Target sequence, a bacterial 2,4-dihydroxyhept-2-ene-1,7-dioic acid aldolase (possibly just one domain of it): MTESRAVVGTPHASRYLQQLCKHWAHRFETEFSPTDARIALPLGETRLSASAETLTIDLTAQDAASLPDLRDVVVRHIERFAFRETLRFDWT

Starting binder sequence, a 117-residue nanobody: QWQLVESGGGLVQAGGSLRLSCTASGFTLSDYINGWYRQTAGNEREWVAFILKHGITSYADSVKGRFTISRDNAKNTVYLQMNSLKPEDTAVYYCAALDLTDLDGSWGQGTPVTVSS

Backbone model:
Amino acid sequence: MTESRAVVGTPHASRYLQQLCKHWAHRFETEFSPTDARIALPLGETRLSASAETLTIDLTAQDAASLPDLRDVVVRHIERFAFRETLRFDWT
Amino acid sequence: QWQLVESGGGLVQAGGSLRLSCTASGFTLSDYINGWYRQTAGNEREWVAFILKHGITSYADSVKGRFTISRDNAKNTVYLQMNSLKPEDTAVYYCAALDLTDLDGSWGQGTPVTVSS
Repeated sequence: MTESRAVVGTPHASRYLQQLCKHWAHRFETEFSPTDARIALPLGETRLSASAETLTIDLTAQDAASLPDLRDVVVRHIERFAFRETLRFDWT
Repeated sequence: QWQLVESGGGLVQAGGSLRLSCTASGFTLSDYINGWYRQTAGNEREWVAFILKHGITSYADSVKGRFTISRDNAKNTVYLQMNSLKPEDTAVYYCAALDLTDLDGSWGQGTPVTVSS
């Protein structure tokens, strides 16, 4: 499988989306607004959507072997920004 | 110490070719994502090509079909073969080795490439 999605409950989705994009924008191709983002990582593409109560994360890995690493690096960075809450990533 | 050393840059006519090399010391390149970035005067550094640990490659649209990234594990060296060079390819080229934890890592000092018309 090369694709995976998580829907994360948080009232701070737009903040995390923008923090992630600003962190990577000087190193990787990144486009974002307060509600939508695309980041081209070496492991694959990360798309984010923010609503008032959810952060949706869509991953498309370069190949099946890259998908676990892509999940891990994205989760790790979002958790770093979300130091005041515990997030639950329900991957499908 | 962990070091990346780029070489192979220089002056070349448009339509020509260069091969850049980047040799690592102090660590094994193939344990990391290897890549090439470039920077033109007055602009931010942009990615050019990546090669993953298991050998999958990716390229920026502006260089697809002209540039090829490869790795020689026995020499602990990553290469960028640059063909059909254009004046727009003029930049300082940097080698990078990125870990999977943070997609961050080590950079070389850069090798300048000038493509004249």

The site combined helix and loop surfaces with a small piece of strand. On the target, F28, L41, P42, L43 and V73 formed a hydrophobic patch, accompanied by the basic R27, R76 and R80 and the polar or acidic Q62, D63, S66 and D69. The nanobody met the patch with I33 in CDR1, F50 and L52 in CDR2, and L98, L100 and L103 in CDR3. Its D102 and D104 formed salt bridges with target R80 and R27, respectively, and its framework residue Y37 hydrogen-bonded to the backbone of target R27.

Numbering runs sequentially along each chain and follows no antibody scheme. All structures and binding effects described here came from computation, not experiment.

## Variant 1: arginine at 104

Substituting D to R at position 104 was predicted to diminish binding greatly. The binder's aspartate had rested against target R27 and formed a salt bridge with it. With arginine there, no reliable binding pose emerged. The likely cause was charge reversal, which would set one positive side chain beside another. The starting design was retained.

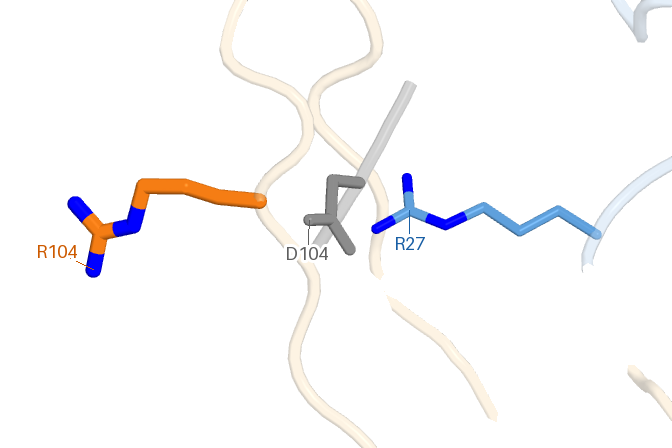
D to R at position 104 beside target R27, with the old side chain in gray, the new one in orange and the target residue in blue. Each close-up shows one of several predicted models, with close polar atoms joined by dashes; the description keeps to bonds found in a majority of the models.

## Variant 2: tyrosine at 100

With L to Y at position 100, predicted affinity was higher. Leucine had contacted target L43, and tyrosine kept that contact while also reaching target D69. Elsewhere, the binder's D102 gained contact with target H77. A longer aromatic side chain with a polar tip plausibly suited this boundary between hydrophobic and acidic surface. Y100 was carried forward.

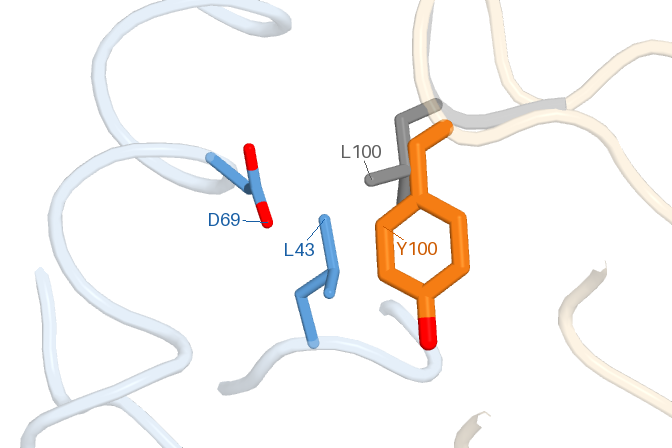
L to Y at position 100, shown with target L43 and D69.

## Variant 3: isoleucine at 103

The variant carrying L to I at position 103 was predicted to bind far more weakly than the best design so far. Leucine had nestled against target F28, L41, L43 and V73, with a backbone hydrogen bond to target R27. Isoleucine kept all of these except L43. The binder's D102 also lost target H77, while its S58 gained a hydrogen bond to target Q62. Branching closer to the backbone may have spoiled a close fit, although these modest contact changes did not fully explain so large a drop.

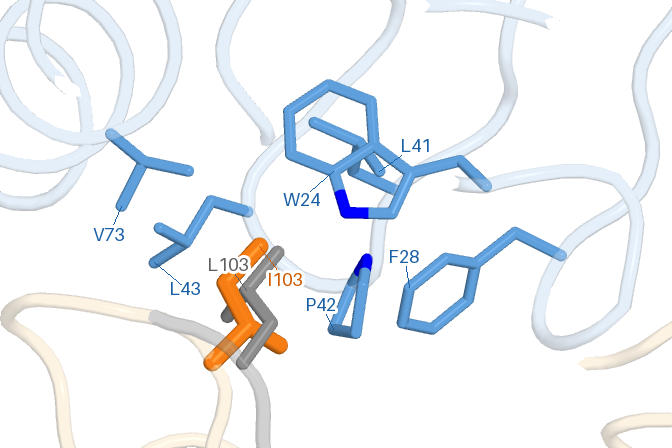
L to I at position 103 among target residues including F28, L41, L43 and V73.

## Variant 4: threonine at 50

Predicted affinity was much lower after F to T at position 50. The phenylalanine ring had lain against target F28 and P42, whereas threonine only grazed P42. The neighbouring binder residue L52 also lost its contacts with target P42 and Q62. The small polar side chain probably left hydrophobic surface uncovered and loosened the seating of CDR2.

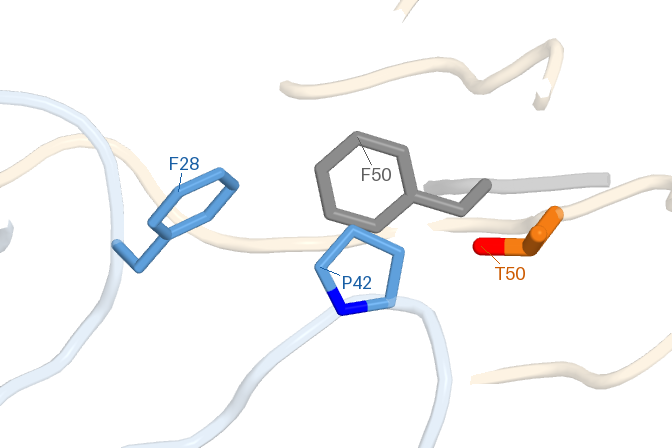
F to T at position 50, with target F28 and P42.

## Variant 5: proline at 101

T to P at position 101 was predicted to make binding far worse. The backbone hydrogen bond to target R76 survived, but threonine's packing against that arginine was gone, as was the contact between binder L52 and target Q62. Proline restricts backbone geometry and may have distorted CDR3. Keeping the hydrogen bond was apparently not enough.

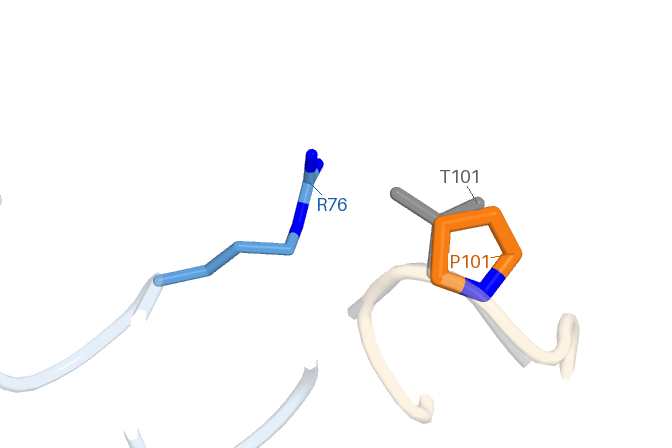
T to P at position 101 next to target R76.

## Variant 6: proline at 103

Changing L to P at position 103 sharply lowered predicted affinity. Leucine had engaged target F28, L41, L43 and V73 through its side chain and target R27 through its backbone. The proline variant could not be placed on the target with confidence. Proline lacks both leucine's reach and a backbone NH, so it could have disturbed the packing and the loop's hydrogen bonding together.

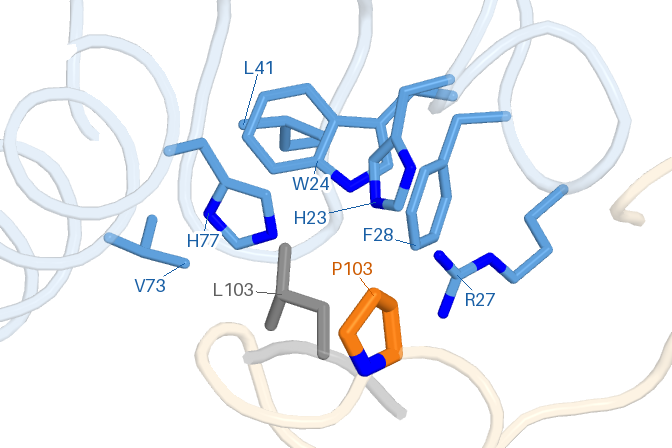
L to P at position 103, laid onto the earlier design's pose, with target residues including R27, F28, L41 and V73.

## Variant 7: threonine at 58

S to T at position 58 left predicted affinity about the same. Both side chains only brushed target P42 and Q62. At this peripheral position, the added methyl group seemed to find little to engage or disturb. The best design so far kept its serine.

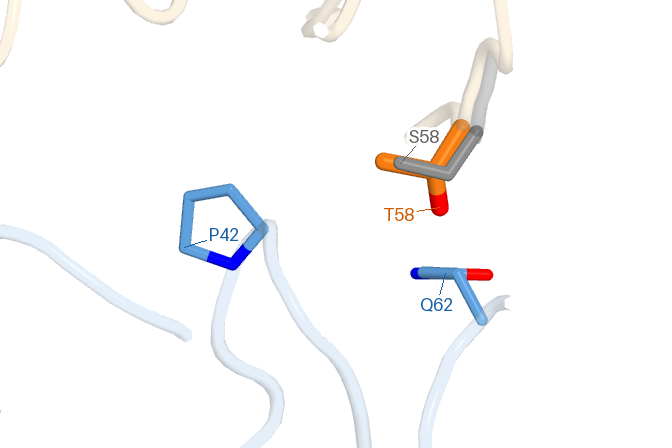
S to T at position 58 near target P42 and Q62.

## Variant 8: tyrosine at 33

With I to Y at position 33, the nanobody was predicted to bind much more weakly. Isoleucine had contacted target P42 and L43. Tyrosine kept L43 and hydrogen-bonded to target D69, and binder W47 gained contacts with target L41 and P42. However, binder F50 lost target F28, and binder Y100 lost both L43 and D69. The new tyrosine appeared to compete with Y100 for the same surface, so its hydrogen bond came at the expense of established packing.

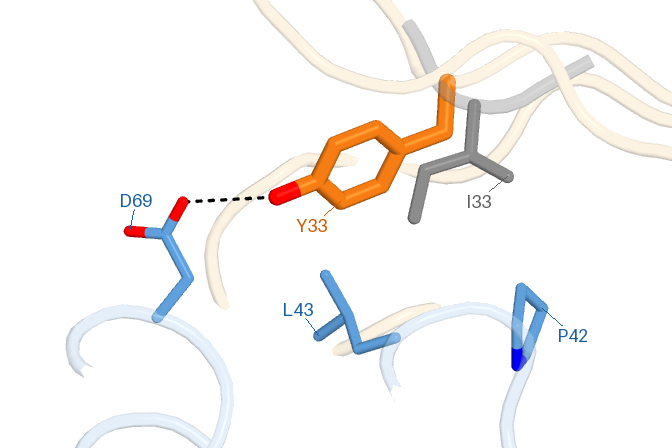
I to Y at position 33, with target P42, L43 and D69.

## Variant 9: valine at 52

L to V at position 52 was predicted to diminish binding substantially. Leucine had sat against target P42 and Q62, while valine made only glancing contact with target P42, L43 and S66. Valine is also hydrophobic but is shorter by a carbon, which suggested that reach mattered here as well as nonpolar character.

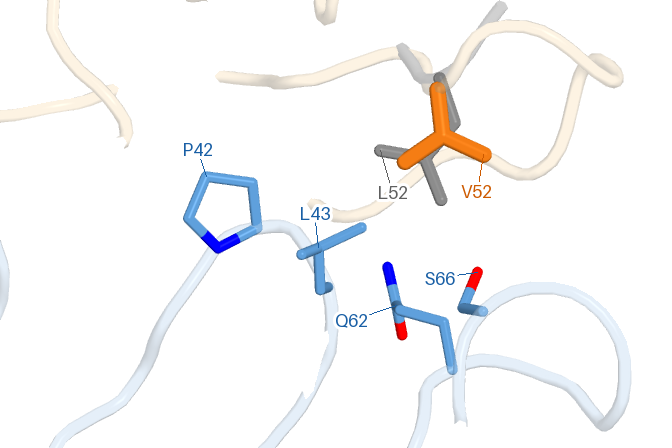
L to V at position 52, with target P42, L43, Q62 and S66.

## Variant 10: lysine at 52

The substitution L to K at position 52 gave a far lower predicted affinity. The modelled complex was too uncertain to show what replaced leucine's contacts with target P42 and Q62. Lysine has ample length, but its charged, flexible chain was probably a poor substitute for a branched hydrocarbon against the target's proline ring.

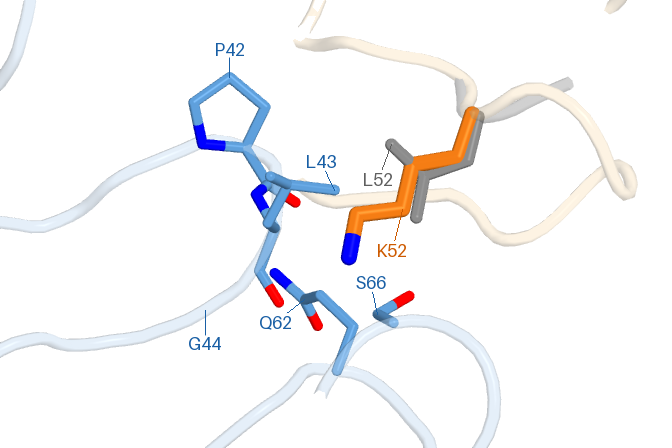
L to K at position 52, overlaid on the earlier design's pose, with target residues including P42, L43 and Q62.

## Variant 11: tryptophan at 33

After I to W at position 33, the binder was predicted to bind far worse. Isoleucine had fitted against target P42 and L43, and the tryptophan variant had no dependable pose. Together with the tyrosine result, this suggested that the position had too little room for a large aromatic ring.

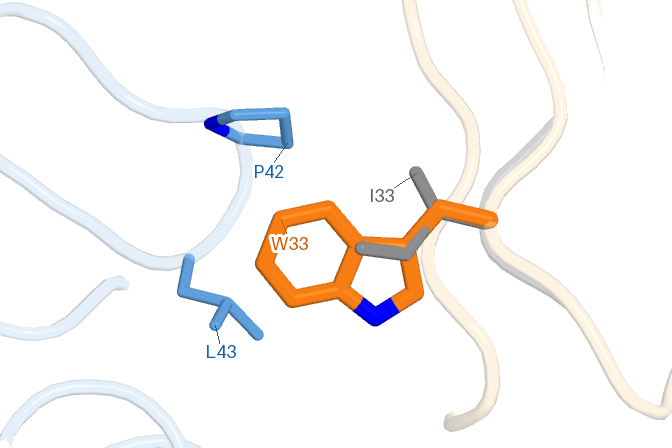
I to W at position 33, placed on the earlier design's pose beside target P42 and L43.

## Variant 12: glutamine at 54

Predicted binding was essentially unchanged by H to Q at position 54. Histidine had both touched and hydrogen-bonded to target D63. Glutamine gave up the packing but formed hydrogen bonds to target D63 and S66. This looked like an even trade on a polar stretch of the site, where hydrogen bonds may have had to compete with water. H54 was retained.

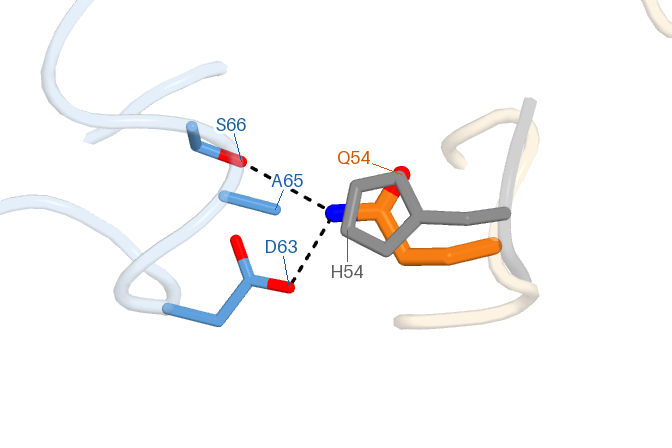
H to Q at position 54, with target D63, A65 and S66.

## Variant 13: proline at 105

G to P at position 105 was predicted to boost binding. Glycine had made no consistent contact with the target, whereas the proline ring rested against target R27. The ring supplied nonpolar surface to meet the arginine's long side chain, and it may also have stiffened the end of CDR3 in a suitable shape. P105 joined Y100 in the best design so far.

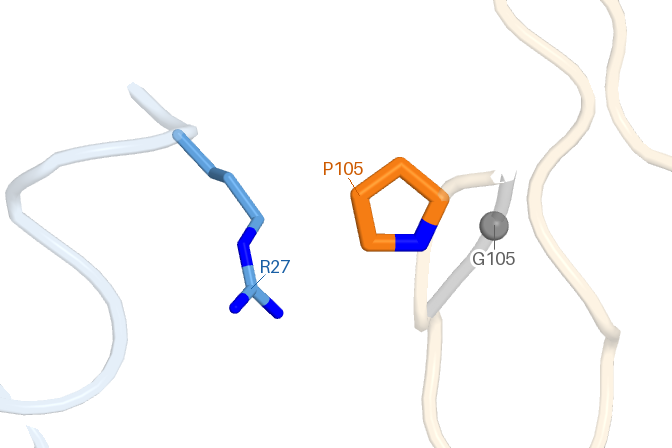
G to P at position 105 beside target R27.

## Variant 14: glutamate at 105

Predicted affinity fell steeply with P to E at position 105. Like proline, glutamate lay against target R27, and it added a salt bridge to that residue. Binder D102 also gained a salt bridge with target R76. Against this, binder D104 lost its own bridge to R27, and binder L52 lost target Q62. The adjacent acids seemed to compete for one arginine, and any rigidity from proline was forfeited. P105 stayed.

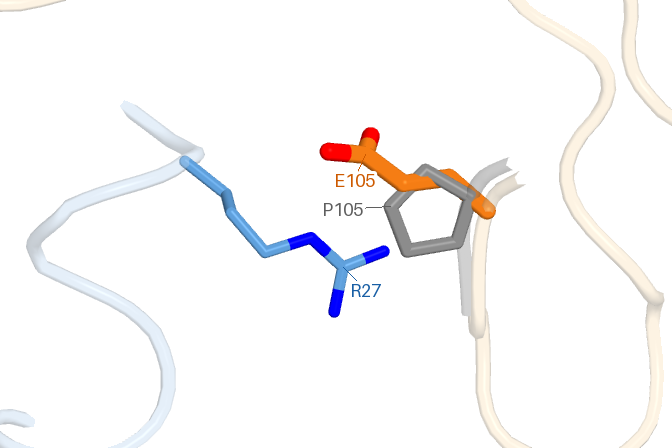
P to E at position 105, shown with target R27.

## Variant 15: isoleucine at 98

The variant with L to I at position 98 was predicted to bind about as well as the best design so far. Either side chain contacted target F28. Unlike position 103, this position seemed indifferent to where the hydrocarbon branched. L98 was kept.

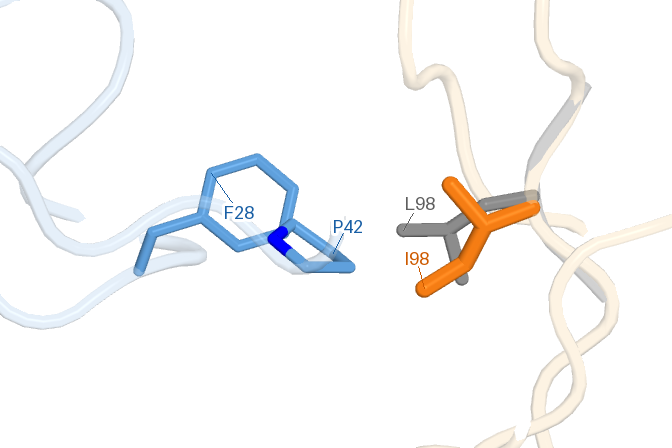
L to I at position 98, with target F28 and P42.

## Variant 16: tryptophan at 33 with P105

I to W at position 33, now made in the design containing P105, was again predicted to bind much more weakly. Isoleucine had still been contacting target P42 and L43, and tryptophan once more yielded no trustworthy complex. The change in CDR3 apparently did nothing to relieve the presumed crowding at CDR1.

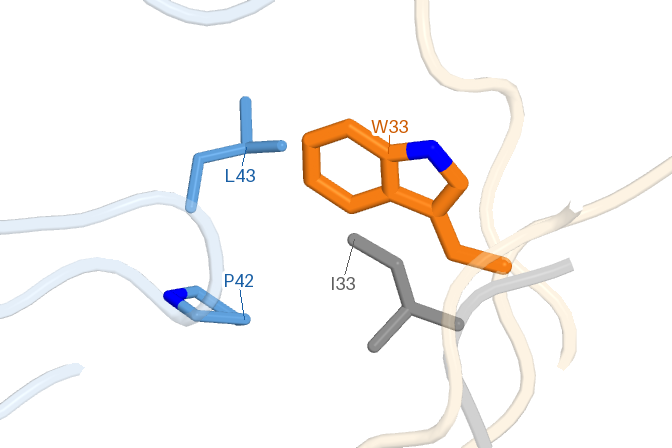
I to W at position 33 near target P42 and L43.

## Variant 17: tyrosine at 103

L to Y at position 103 caused a large drop in predicted affinity. In the best design so far, leucine lay against target F28, L41 and V73. With tyrosine, the binding pose was uncertain. Its ring was probably too bulky, and its hydroxyl ill suited to those nonpolar surroundings. Isoleucine, proline and tyrosine all pointed to a need for leucine's particular shape.

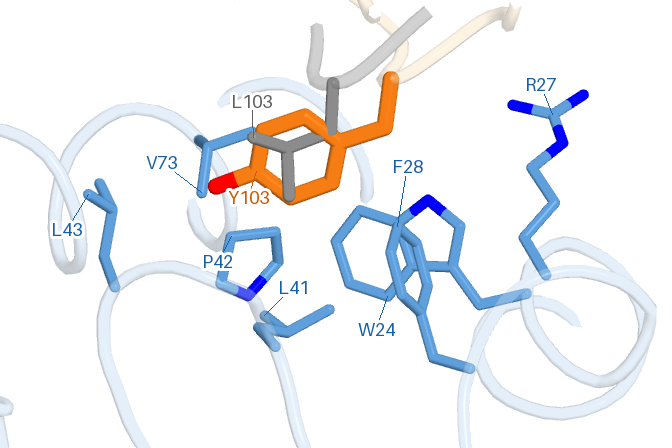
L to Y at position 103 among target residues including W24, F28, L41 and V73.

## Variant 18: asparagine at 58

With S to N at position 58, the design was predicted to bind worse. Serine and asparagine each only skimmed target Q62, so the contacts did not explain the decline. Since threonine had been tolerated, a local preference for a small hydroxyl side chain was one possibility.

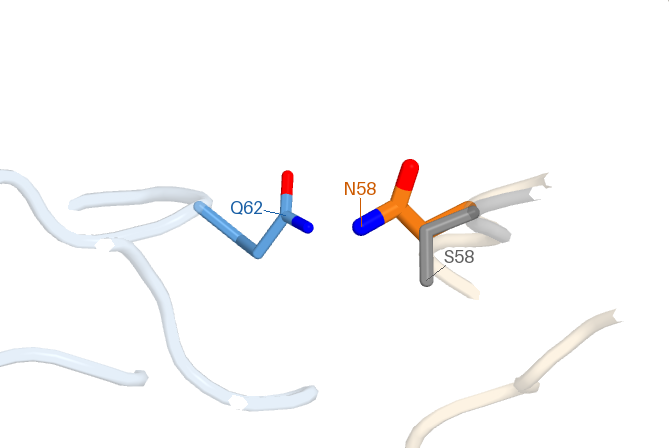
S to N at position 58 next to target Q62.

## Variant 19: isoleucine at 50

F to I at position 50 was predicted to diminish binding severely. Phenylalanine had covered target F28 and P42, and no convincing pose was found with isoleucine. Both threonine and isoleucine branch near the backbone and lack a ring, so the position probably depended on phenylalanine's broad, flat face as well as its hydrophobicity.

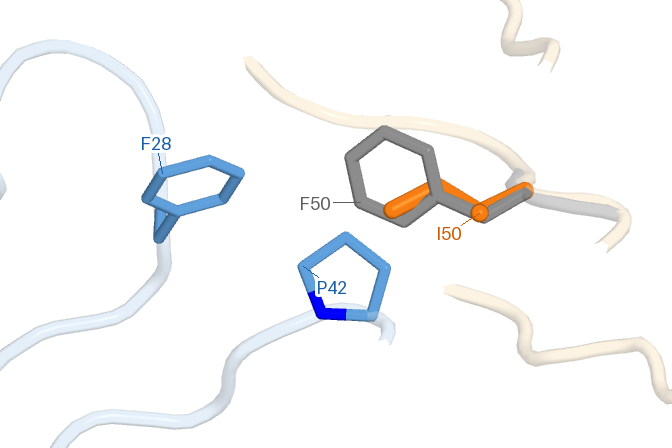
F to I at position 50, superimposed on the earlier design's pose, with target F28 and P42.

## The final design

The best design overall was variant 13, which combined L to Y at position 100 with G to P at position 105. It was predicted to bind far more tightly than the starting nanobody, and its interface was modelled with confidence.

Final sequence: QWQLVESGGGLVQAGGSLRLSCTASGFTLSDYINGWYRQTAGNEREWVAFILKHGITSYADSVKGRFTISRDNAKNTVYLQMNSLKPEDTAVYYCAALDYTDLDPSWGQGTPVTVSS

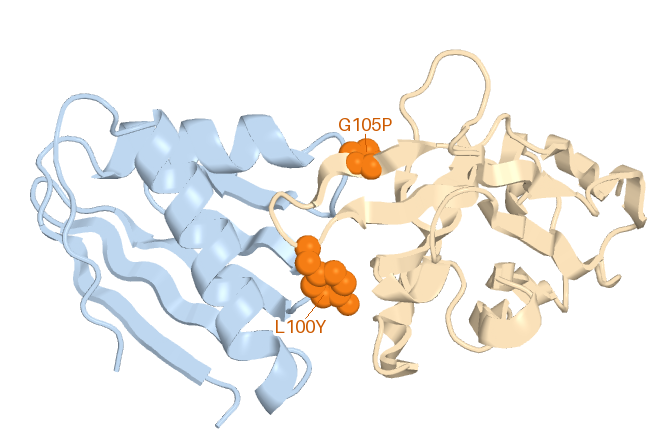
The whole final complex, with the target in pale blue, the binder in pale orange and the side chains that differ from the start as orange spheres.

## What the target wanted from a binder

The predictions favored closely fitted hydrophobic side chains over the target's F28, L41, P42, L43 and V73. On the binder, that meant a compact isoleucine at 33, an aromatic phenylalanine at 50, and leucines at 52 and 103, while position 98 accepted leucine or isoleucine. The predicted gains came beside this core, from a tyrosine at 100 spanning target L43 and D69 and a proline at 105 against target R27.

Facing the target's arginines, the favored design had an aspartate at 104 for R27 and a threonine at 101 for R76. Binder D102 paired with target R80, and the framework residues Y37 and E44 hydrogen-bonded to target R27 and H26, respectively, though none of these three was varied. Binder positions 54 and 58 tolerated glutamine and threonine, respectively, without predicted benefit, and asparagine at 58 was unfavorable.

The predictions argued against large aromatics at binder position 33, losing the ring at 50, shortening or charging 52, reshaping 103, proline at 101, a positive charge at 104 and a competing acid at 105. They favored additions that preserved the existing packing over new hydrogen bonds or salt bridges that displaced contacts already in place.